Interviewer: The target is an adenine methyltransferase from the Terrabacteria group: MGGHRVFCNPPYGREIGKWVEKAFRTNEDHGNLVVMLLPARTDTKWFHDYIYHKAEIRFIRGRLKFGDSKNSAPFPSMVVVYGQKGN

The starting minibinder is: EDDILIFIGFPFFSKNGKDDSDSDYILIFEVDEKGKIKYAKVEKDGKEVPFDKSKAIEFFKMFKGYIFETLFFLLD

This is the structural model for those sequences.
């Protein structure tokens, strides 16, 4: 992943925290810009471990809709940015 | 200059069907600065698997607007 900008919308299942940790560590270890789109679940362990006071957060107003027009996302979303660190 | 790696999970929010088939797949695109796809693959549990190219492109198309909105929000 060295030198790439990364945009990640991970699976929103039980493994989501592993994706968040991976994004955090990718930025920590290699300095890549990593942008994630995540549910705005601020009560989770992964939010407090890897996002709160560790990443820029931009909360999205309203609910996102994906190409399937049946339903919008069941919860609000946030954009999480791990910026490229100086070396 | 640098290409963009895009990771998209299948599907985003529904788990009422088949648990393993929906939550463990990740679609990976490498695109240039103009959004042209240079590379696409699908992984299951971290391992590359065969995939339907036309279906992957359709799925990317649904996310292209979403990714574009995210990029616009961040870069603007």
């Amino acid at each position: 992943m060295g030198g790439h900008r990364v945009f990640c919308n991970p699976p929103y299942g039980r493994e989501i925290g592993k994706w968040v940790e991976k994004a955090f560590r990718t930025n920590e270890d290699h300095g890549n810009l990593v942008v994630m789109l995540l549910p705005a679940r601020t009560d989770t362990k992964w939010f407090h471990d890897y996002i709160y006071h560790k990443a820029e957060i931009r909360f999205i107003r309203g609910r996102l809709k994906f190409g399937d027009s049946k339903n919008s996302a069941p919860f609000p979303s946030m954009v999480v940015v791990y910026g490229q660190k100086g070396n | 200059e640098d290409d963009i790696l895009i990771f998209i999970g299948f599907p985003f929010f529904s788990k009422n069907g088949k648990d393993d088939s929906d939550s463990d797949y990740i679609l990976i695109f490498e695109v240039d600065e103009k959004g042209k796809i240079k590379y696409a693959k699908v992984e299951k549990d971290g391992k590359e698997v065969p995939f339907d190219k036309s279906k992957a492109i359709e799925f990317f198309k649904m996310f292209k607007g979403y990714i574009f909105e995210t990029l616009f929000f961040l870069l603007d």

Designer: Every structure and every verdict on binding here comes from prediction, not measurement.

Interviewer: The first trial changes the binder's Asp2 to Asn, Phe7 to Tyr and Tyr66 to Met. What happens?

Designer: Asp2 makes a backbone hydrogen bond to target Arg5, Phe7 lies against target Met1, Val6, Cys8 and Trp19, and Tyr66 against target Leu37 and Leu64. Predicted affinity is about the same, so the start remains the working design. The binder's Tyr7 keeps the old ring's contacts, Met66 meets target Leu37 and Phe66, and Asn2 loses the bond, which seems dispensable.

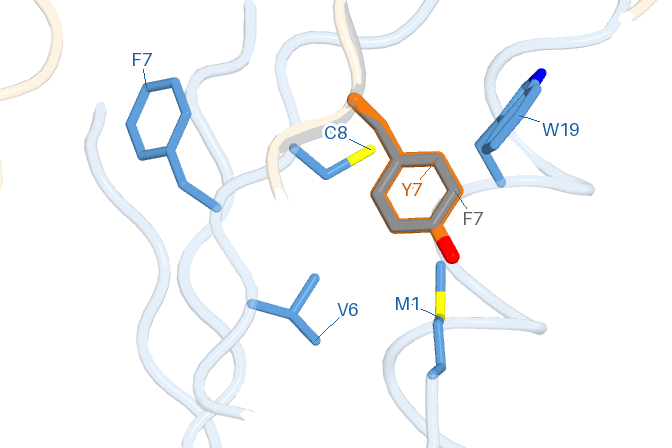
Phe7 to Tyr near target Val6, Cys8 and Trp19, with the old side chain gray, the new orange and the target blue. Each close-up shows one of several predicted models, with close polar atoms joined by dashes; only those that persist from model to model count as bonds in the text.

Interviewer: What about Asp3 to Lys, Phe13 to Met, Tyr66 to Trp and Phe73 to Arg?

Designer: The old residues meet, respectively, the target's Arg5 backbone, Phe66, Leu37 with Leu64, and Arg58. The ranking holds level, and nothing is kept. Lys3 gains target His4 and Trp66 reaches target Phe7, perhaps offsetting the contacts that fade at binder positions 13 and 73.

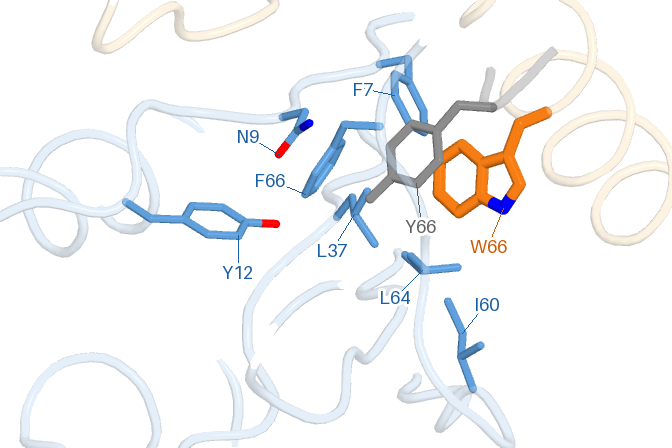
Tyr66 to Trp near target Phe7, Leu37 and Leu64.

Interviewer: And Glu30 to Thr alone?

Designer: Glu30, on the binder's second strand, hydrogen-bonds to target His4. The calculation has no real preference, so Glu stays. Thr loses that bond, suggesting it contributes little.

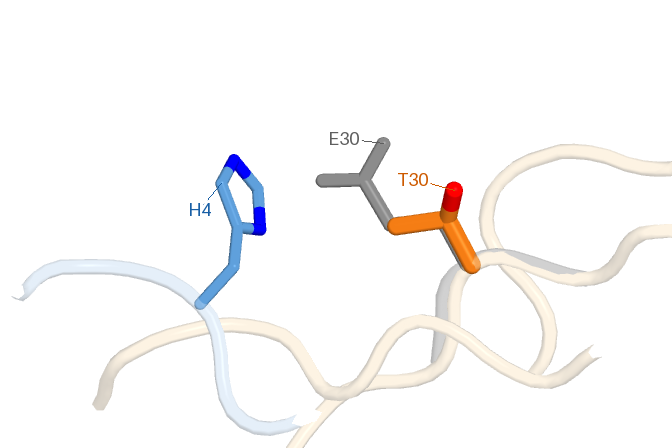
Glu30 to Thr beside target His4.

Interviewer: Next come Ile26 to Val, Glu30 to Gln and Thr70 to Ile.

Designer: Ile26 touches target Trp19, Glu30 has that same bond, and Thr70, on the helix, touches target Val79. Predicted affinity is higher, and this becomes the working design. Val26 adds target Pro11, Gln30 only grazes target His4, and Ile70 adds target Phe7. Replacing a hydroxyl with more hydrocarbon plausibly suits this nonpolar patch, though no edit is isolated.

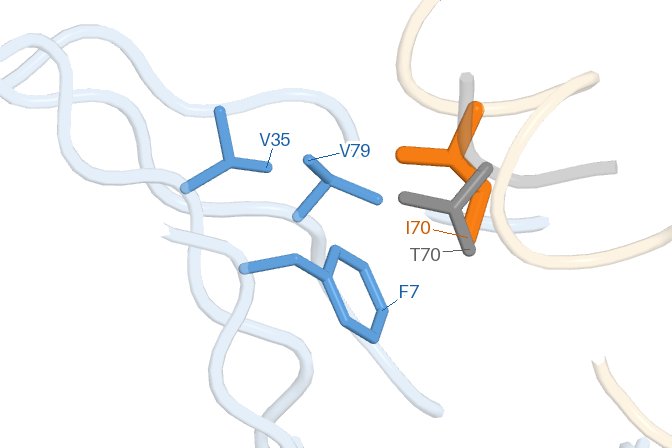
Thr70 to Ile near target Phe7, Val35 and Val79.

Interviewer: How do Phe12 to His and Asp24 to Glu fare?

Designer: Both sit in binder loops, Phe12 against target Phe66 and Asp24 just reaching target Pro11. The design ranks about the same, and neither is kept. Glu24 contacts target Pro11 and Glu15 and hydrogen-bonds to target Trp19, while His12 loses its partner. Gain and loss may cancel.

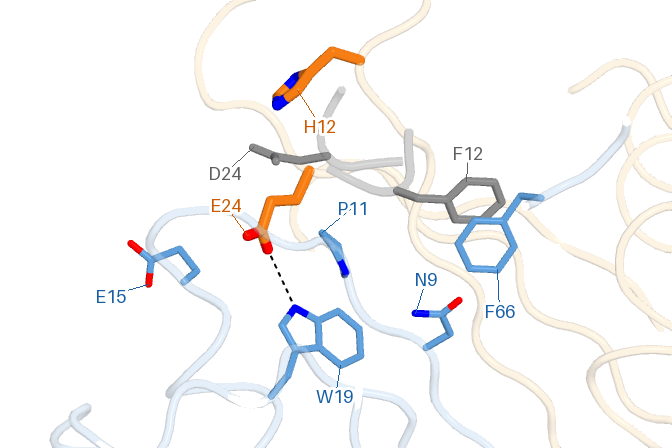
Asp24 to Glu and Phe12 to His, with target Pro11, Trp19 and Phe66.

Interviewer: What does Tyr66 to Leu do?

Designer: In the working design, this helix residue rests on target Leu37 and Phe66. The edit is favored by the calculation and carried forward. Leu66 meets target Leu64, while binder Asp24 settles against target Pro11 and binder Asp76 forms a salt bridge with target Lys85. A compact, branched side chain may seat the helix better.

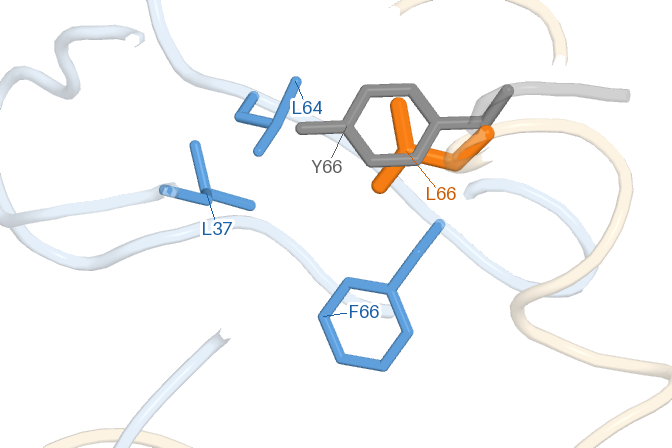
Tyr66 to Leu among target Leu37, Leu64 and Phe66.

Interviewer: And Ile6 to Val, Ser14 to Asn, Leu74 to Phe and Leu75 to Tyr?

Designer: Ile6 touches target Phe7, and Ser14 grazes target Tyr12. Leu74 meets target Arg58 and Val79, and Leu75 target Val35 and Val81. This ranks lower and is dropped. Phe74 loses a backbone hydrogen bond to target Arg58, and Tyr75 shifts to target Leu33. The rings may be too bulky for the helix end, though the other edits could contribute.

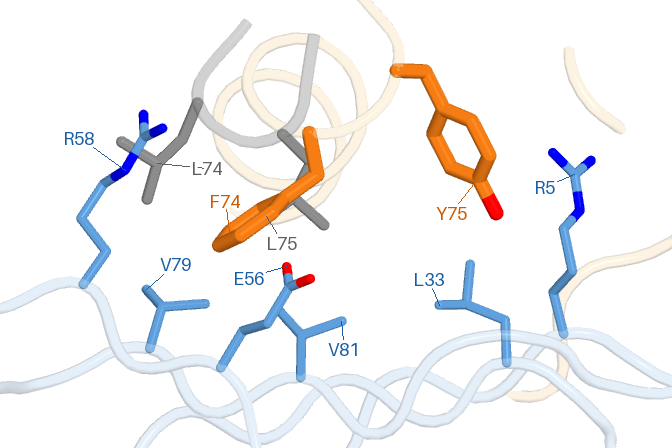
Leu74 to Phe and Leu75 to Tyr near target Leu33, Arg58 and Val81, with the old binder overlaid on the new pose.

Interviewer: What about Ile8 to Leu?

Designer: Ile8, on the first strand, brushes target Asn9. Predicted affinity hardly moves, so Ile stays. Leu only skims target Phe7 and Asn9, probably too lightly for its shape to matter.

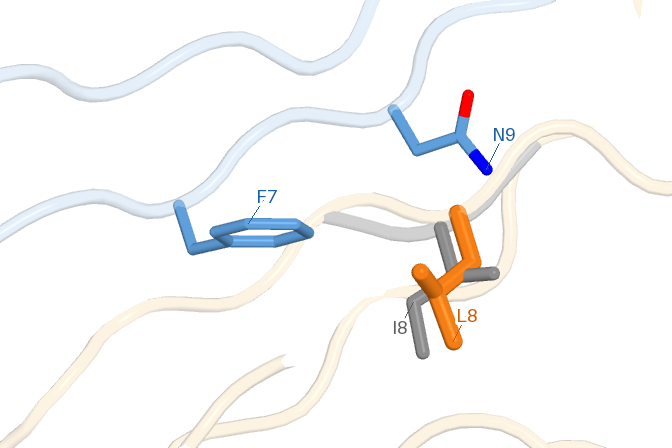
Ile8 to Leu beside target Phe7 and Asn9.

Interviewer: Then Gln30 to Leu with Phe73 to Trp?

Designer: Gln30 grazes target His4, and Phe73 now has no lasting partner. The ranking is essentially unchanged, and neither is kept. Leu30 rests on target His4, and Trp73 on target Arg58 and Val79, with a backbone bond to that arginine. Binder Leu75 leaves target Val35 and Val81, however, possibly erasing the gain.

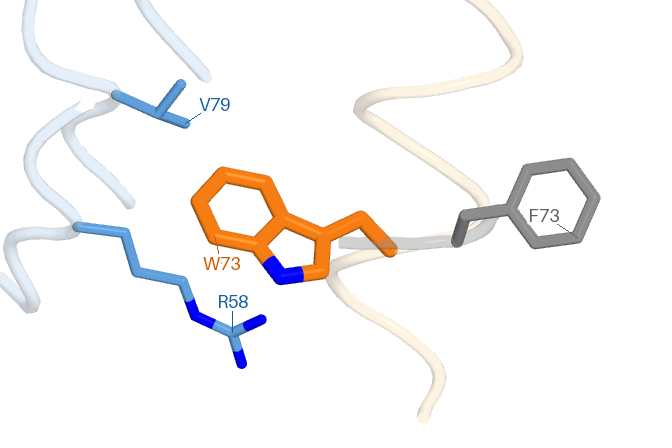
Phe73 to Trp beside target Arg58 and Val79.

Interviewer: What follows from Gln30 to Lys and Met62 to Pro?

Designer: Gln30 is still at the edge of target His4, and Met62 touches target Gly67. The pair is disfavored by the calculation and discarded. Those contacts persist, but binder Leu66 loses target Leu64, and polar links at both binder ends disappear. Proline lacks a backbone amide hydrogen and may disturb the helix, though Lys could share the blame.

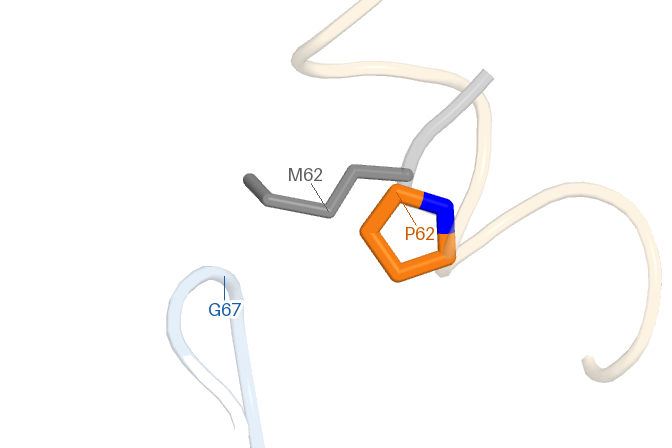
Met62 to Pro beside target Gly67.

Interviewer: Now Ile6 to Val, Phe7 to Tyr, Phe73 to Trp and Leu74 to Val.

Designer: Ile6 touches target Phe7, and the binder's Phe7 touches target Val6, Cys8 and Trp19. Phe73 is unengaged, and Leu74 meets target Arg58 and Val79. The combination ranks higher and becomes the working design. Val6 keeps its contact, Tyr7 hydrogen-bonds to the target's Met1 backbone, Trp73 covers target Arg58 and Val79, and Val74 takes target Val35 and Val81. Val74 may fill the patch vacated in the earlier Trp73 trial, but no edit can claim sole credit.

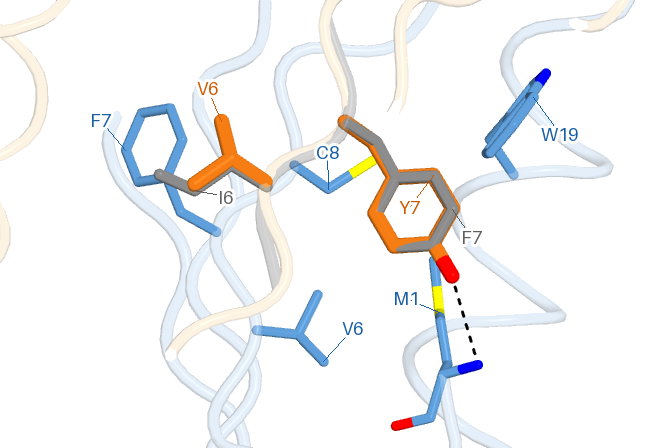
Phe7 to Tyr and Ile6 to Val near target Met1, Phe7 and Trp19.

Interviewer: How about Leu5 to Asp, Trp73 to Gln and Val74 to Arg?

Designer: Leu5 lies against target Met1 and His4, and the other two hold the patch just described. Predicted affinity is far lower, so all are rejected. Asp5 keeps the strand pairing and hydrogen-bonds to target His4, but Gln73 scarcely reaches target Arg58 and Arg74 disengages. Lost nonpolar burial is the likely cost.

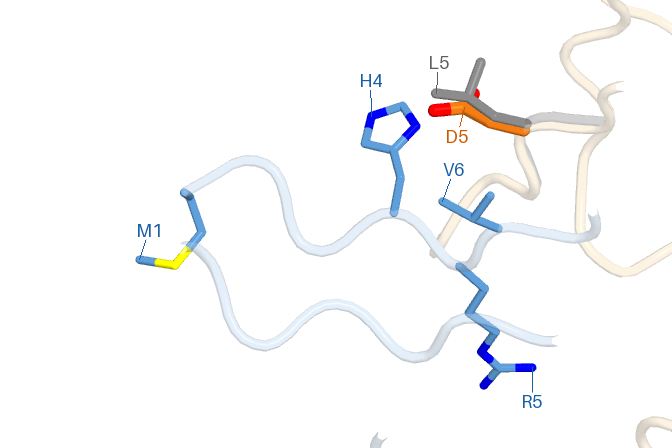
Leu5 to Asp near target Met1, His4 and Arg5.

Interviewer: And Glu1 to Ser with Phe63 to Gln?

Designer: Glu1 has no stable partner, while Phe63, on the helix, touches target Phe66. The calculation favors the pair, and both enter the working design. Ser1 merely brushes target His4, and Gln63 target Phe66 and Gly67. These contacts don't explain the gain.

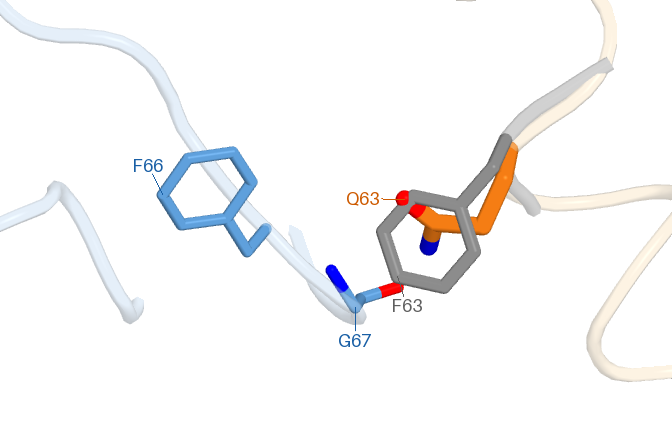
Phe63 to Gln beside target Phe66 and Gly67.

Interviewer: What of Asp22 to Trp, Ile67 to Phe, Val74 to Gln and Leu75 to Met?

Designer: Ile67 touches target Phe7, and Val74 target Val35 and Val81. Asp22 grazes target Arg14, and Leu75 target Arg5, Leu33 and Lys85. This ranks far lower and is dropped. Trp22 finds target Tyr12 and Phe67 keeps its partner, but Gln74 loses target Val35 and Met75 detaches. A polar amide facing valines is a plausible culprit, though not an isolated one.

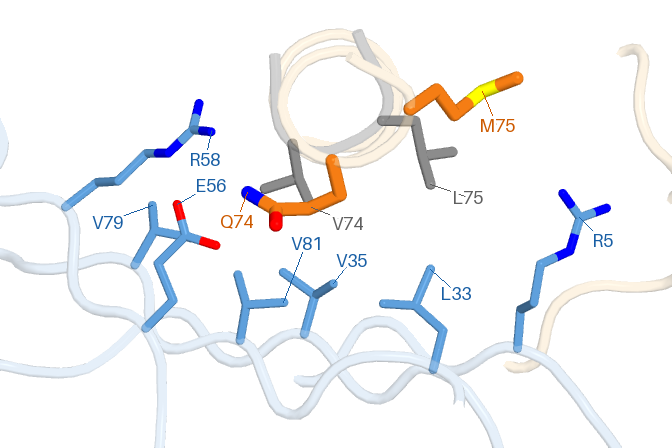
Val74 to Gln and Leu75 to Met near target Leu33, Val35 and Val81.

Interviewer: Next are Ser21 to Pro and Asp76 to Asn.

Designer: Neither loop residue holds on to the target in the working design. Predicted affinity stays level, and neither edit is kept. The replacements are equally unengaged, which probably explains it.

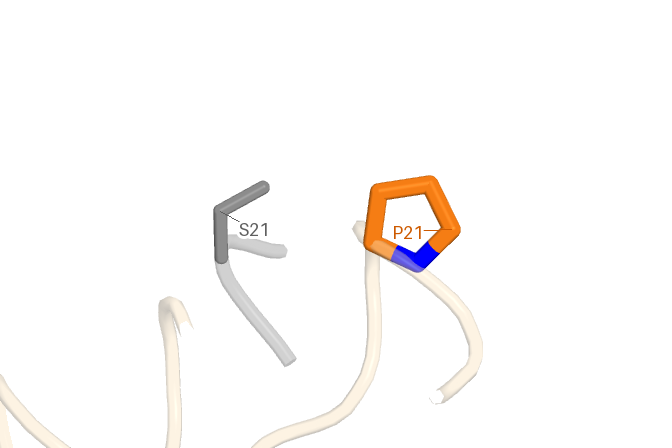
Ser21 to Pro, with the old binder overlaid on the new pose.

Interviewer: What happens with Val26 to Ala, Gln30 to Lys and Ile70 to Leu?

Designer: Val26 touches target Pro11 and Trp19, Gln30 skims target His4, and Ile70 meets target Phe7, Leu37 and Val79. The set is disfavored by the calculation and left behind. Leu70 keeps the same partners, but Ala26 loses target Pro11, and the binder's first strand loses its packing against target Met1. Alanine may be too small, although the other edits could matter.

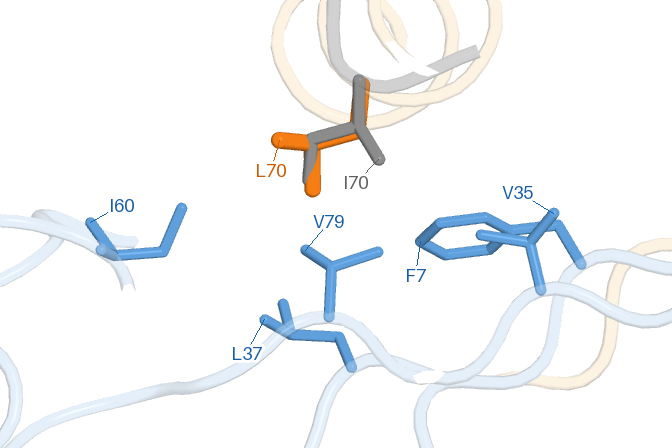
Ile70 to Leu among target Phe7, Leu37 and Val79.

Interviewer: And Ile4 to Val, Glu69 to Lys and Phe72 to Tyr?

Designer: Ile4 leans on target Arg5, while the two helix residues have no firm contact. The ranking is much the same, so the working design stands. Val4 adds target Val6, the helix positions remain free, and binder Glu33 loses a salt bridge to target Arg5. The changes may balance out.

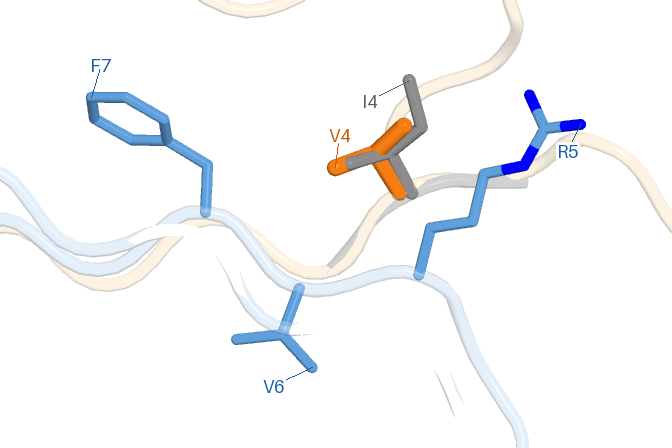
Ile4 to Val near target Arg5, Val6 and Phe7.

Interviewer: Which design is best overall?

Designer: The working design that gains Ser1 and Gln63, which also carries Val6, Tyr7, Val26, Gln30, Leu66, Ile70, Trp73 and Val74. It ranks far higher than the start, with a confidently predicted interface: SDDILVYIGFPFFSKNGKDDSDSDYVLIFQVDEKGKIKYAKVEKDGKEVPFDKSKAIEFFKMQKGLIFEILFWVLD

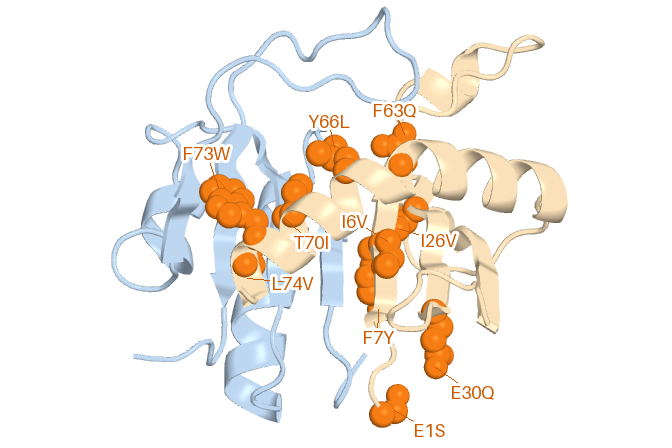
The final complex, with the target pale blue, the binder pale orange and side chains that differ from the start as orange spheres.

Interviewer: So what does this target want from a binder?

Designer: The predictions favor a paired strand beside a nonpolar helix face. Binder positions 5, 7 and 9 bond backbone to backbone with target Arg5, Phe7 and Asn9. Leucine at binder position 5 covers target Met1 and His4, while an aromatic ring at 7 and valine at 26 meet target Trp19.

On the helix, they favor leucine at 66, the only gain traced to a single edit, against target Leu64 and Phe66. Aliphatic side chains at binder positions 67, 70 and 71 surround target Phe7, and tryptophan at 73 with a compact valine at 74 covers target Arg58, Val79, Val35 and Val81.

What to avoid is inferred from grouped edits: the predictions disfavor designs with polar or charged residues at binder position 74, rings at both 74 and 75, aspartate at 5, proline at 62 or alanine at 26.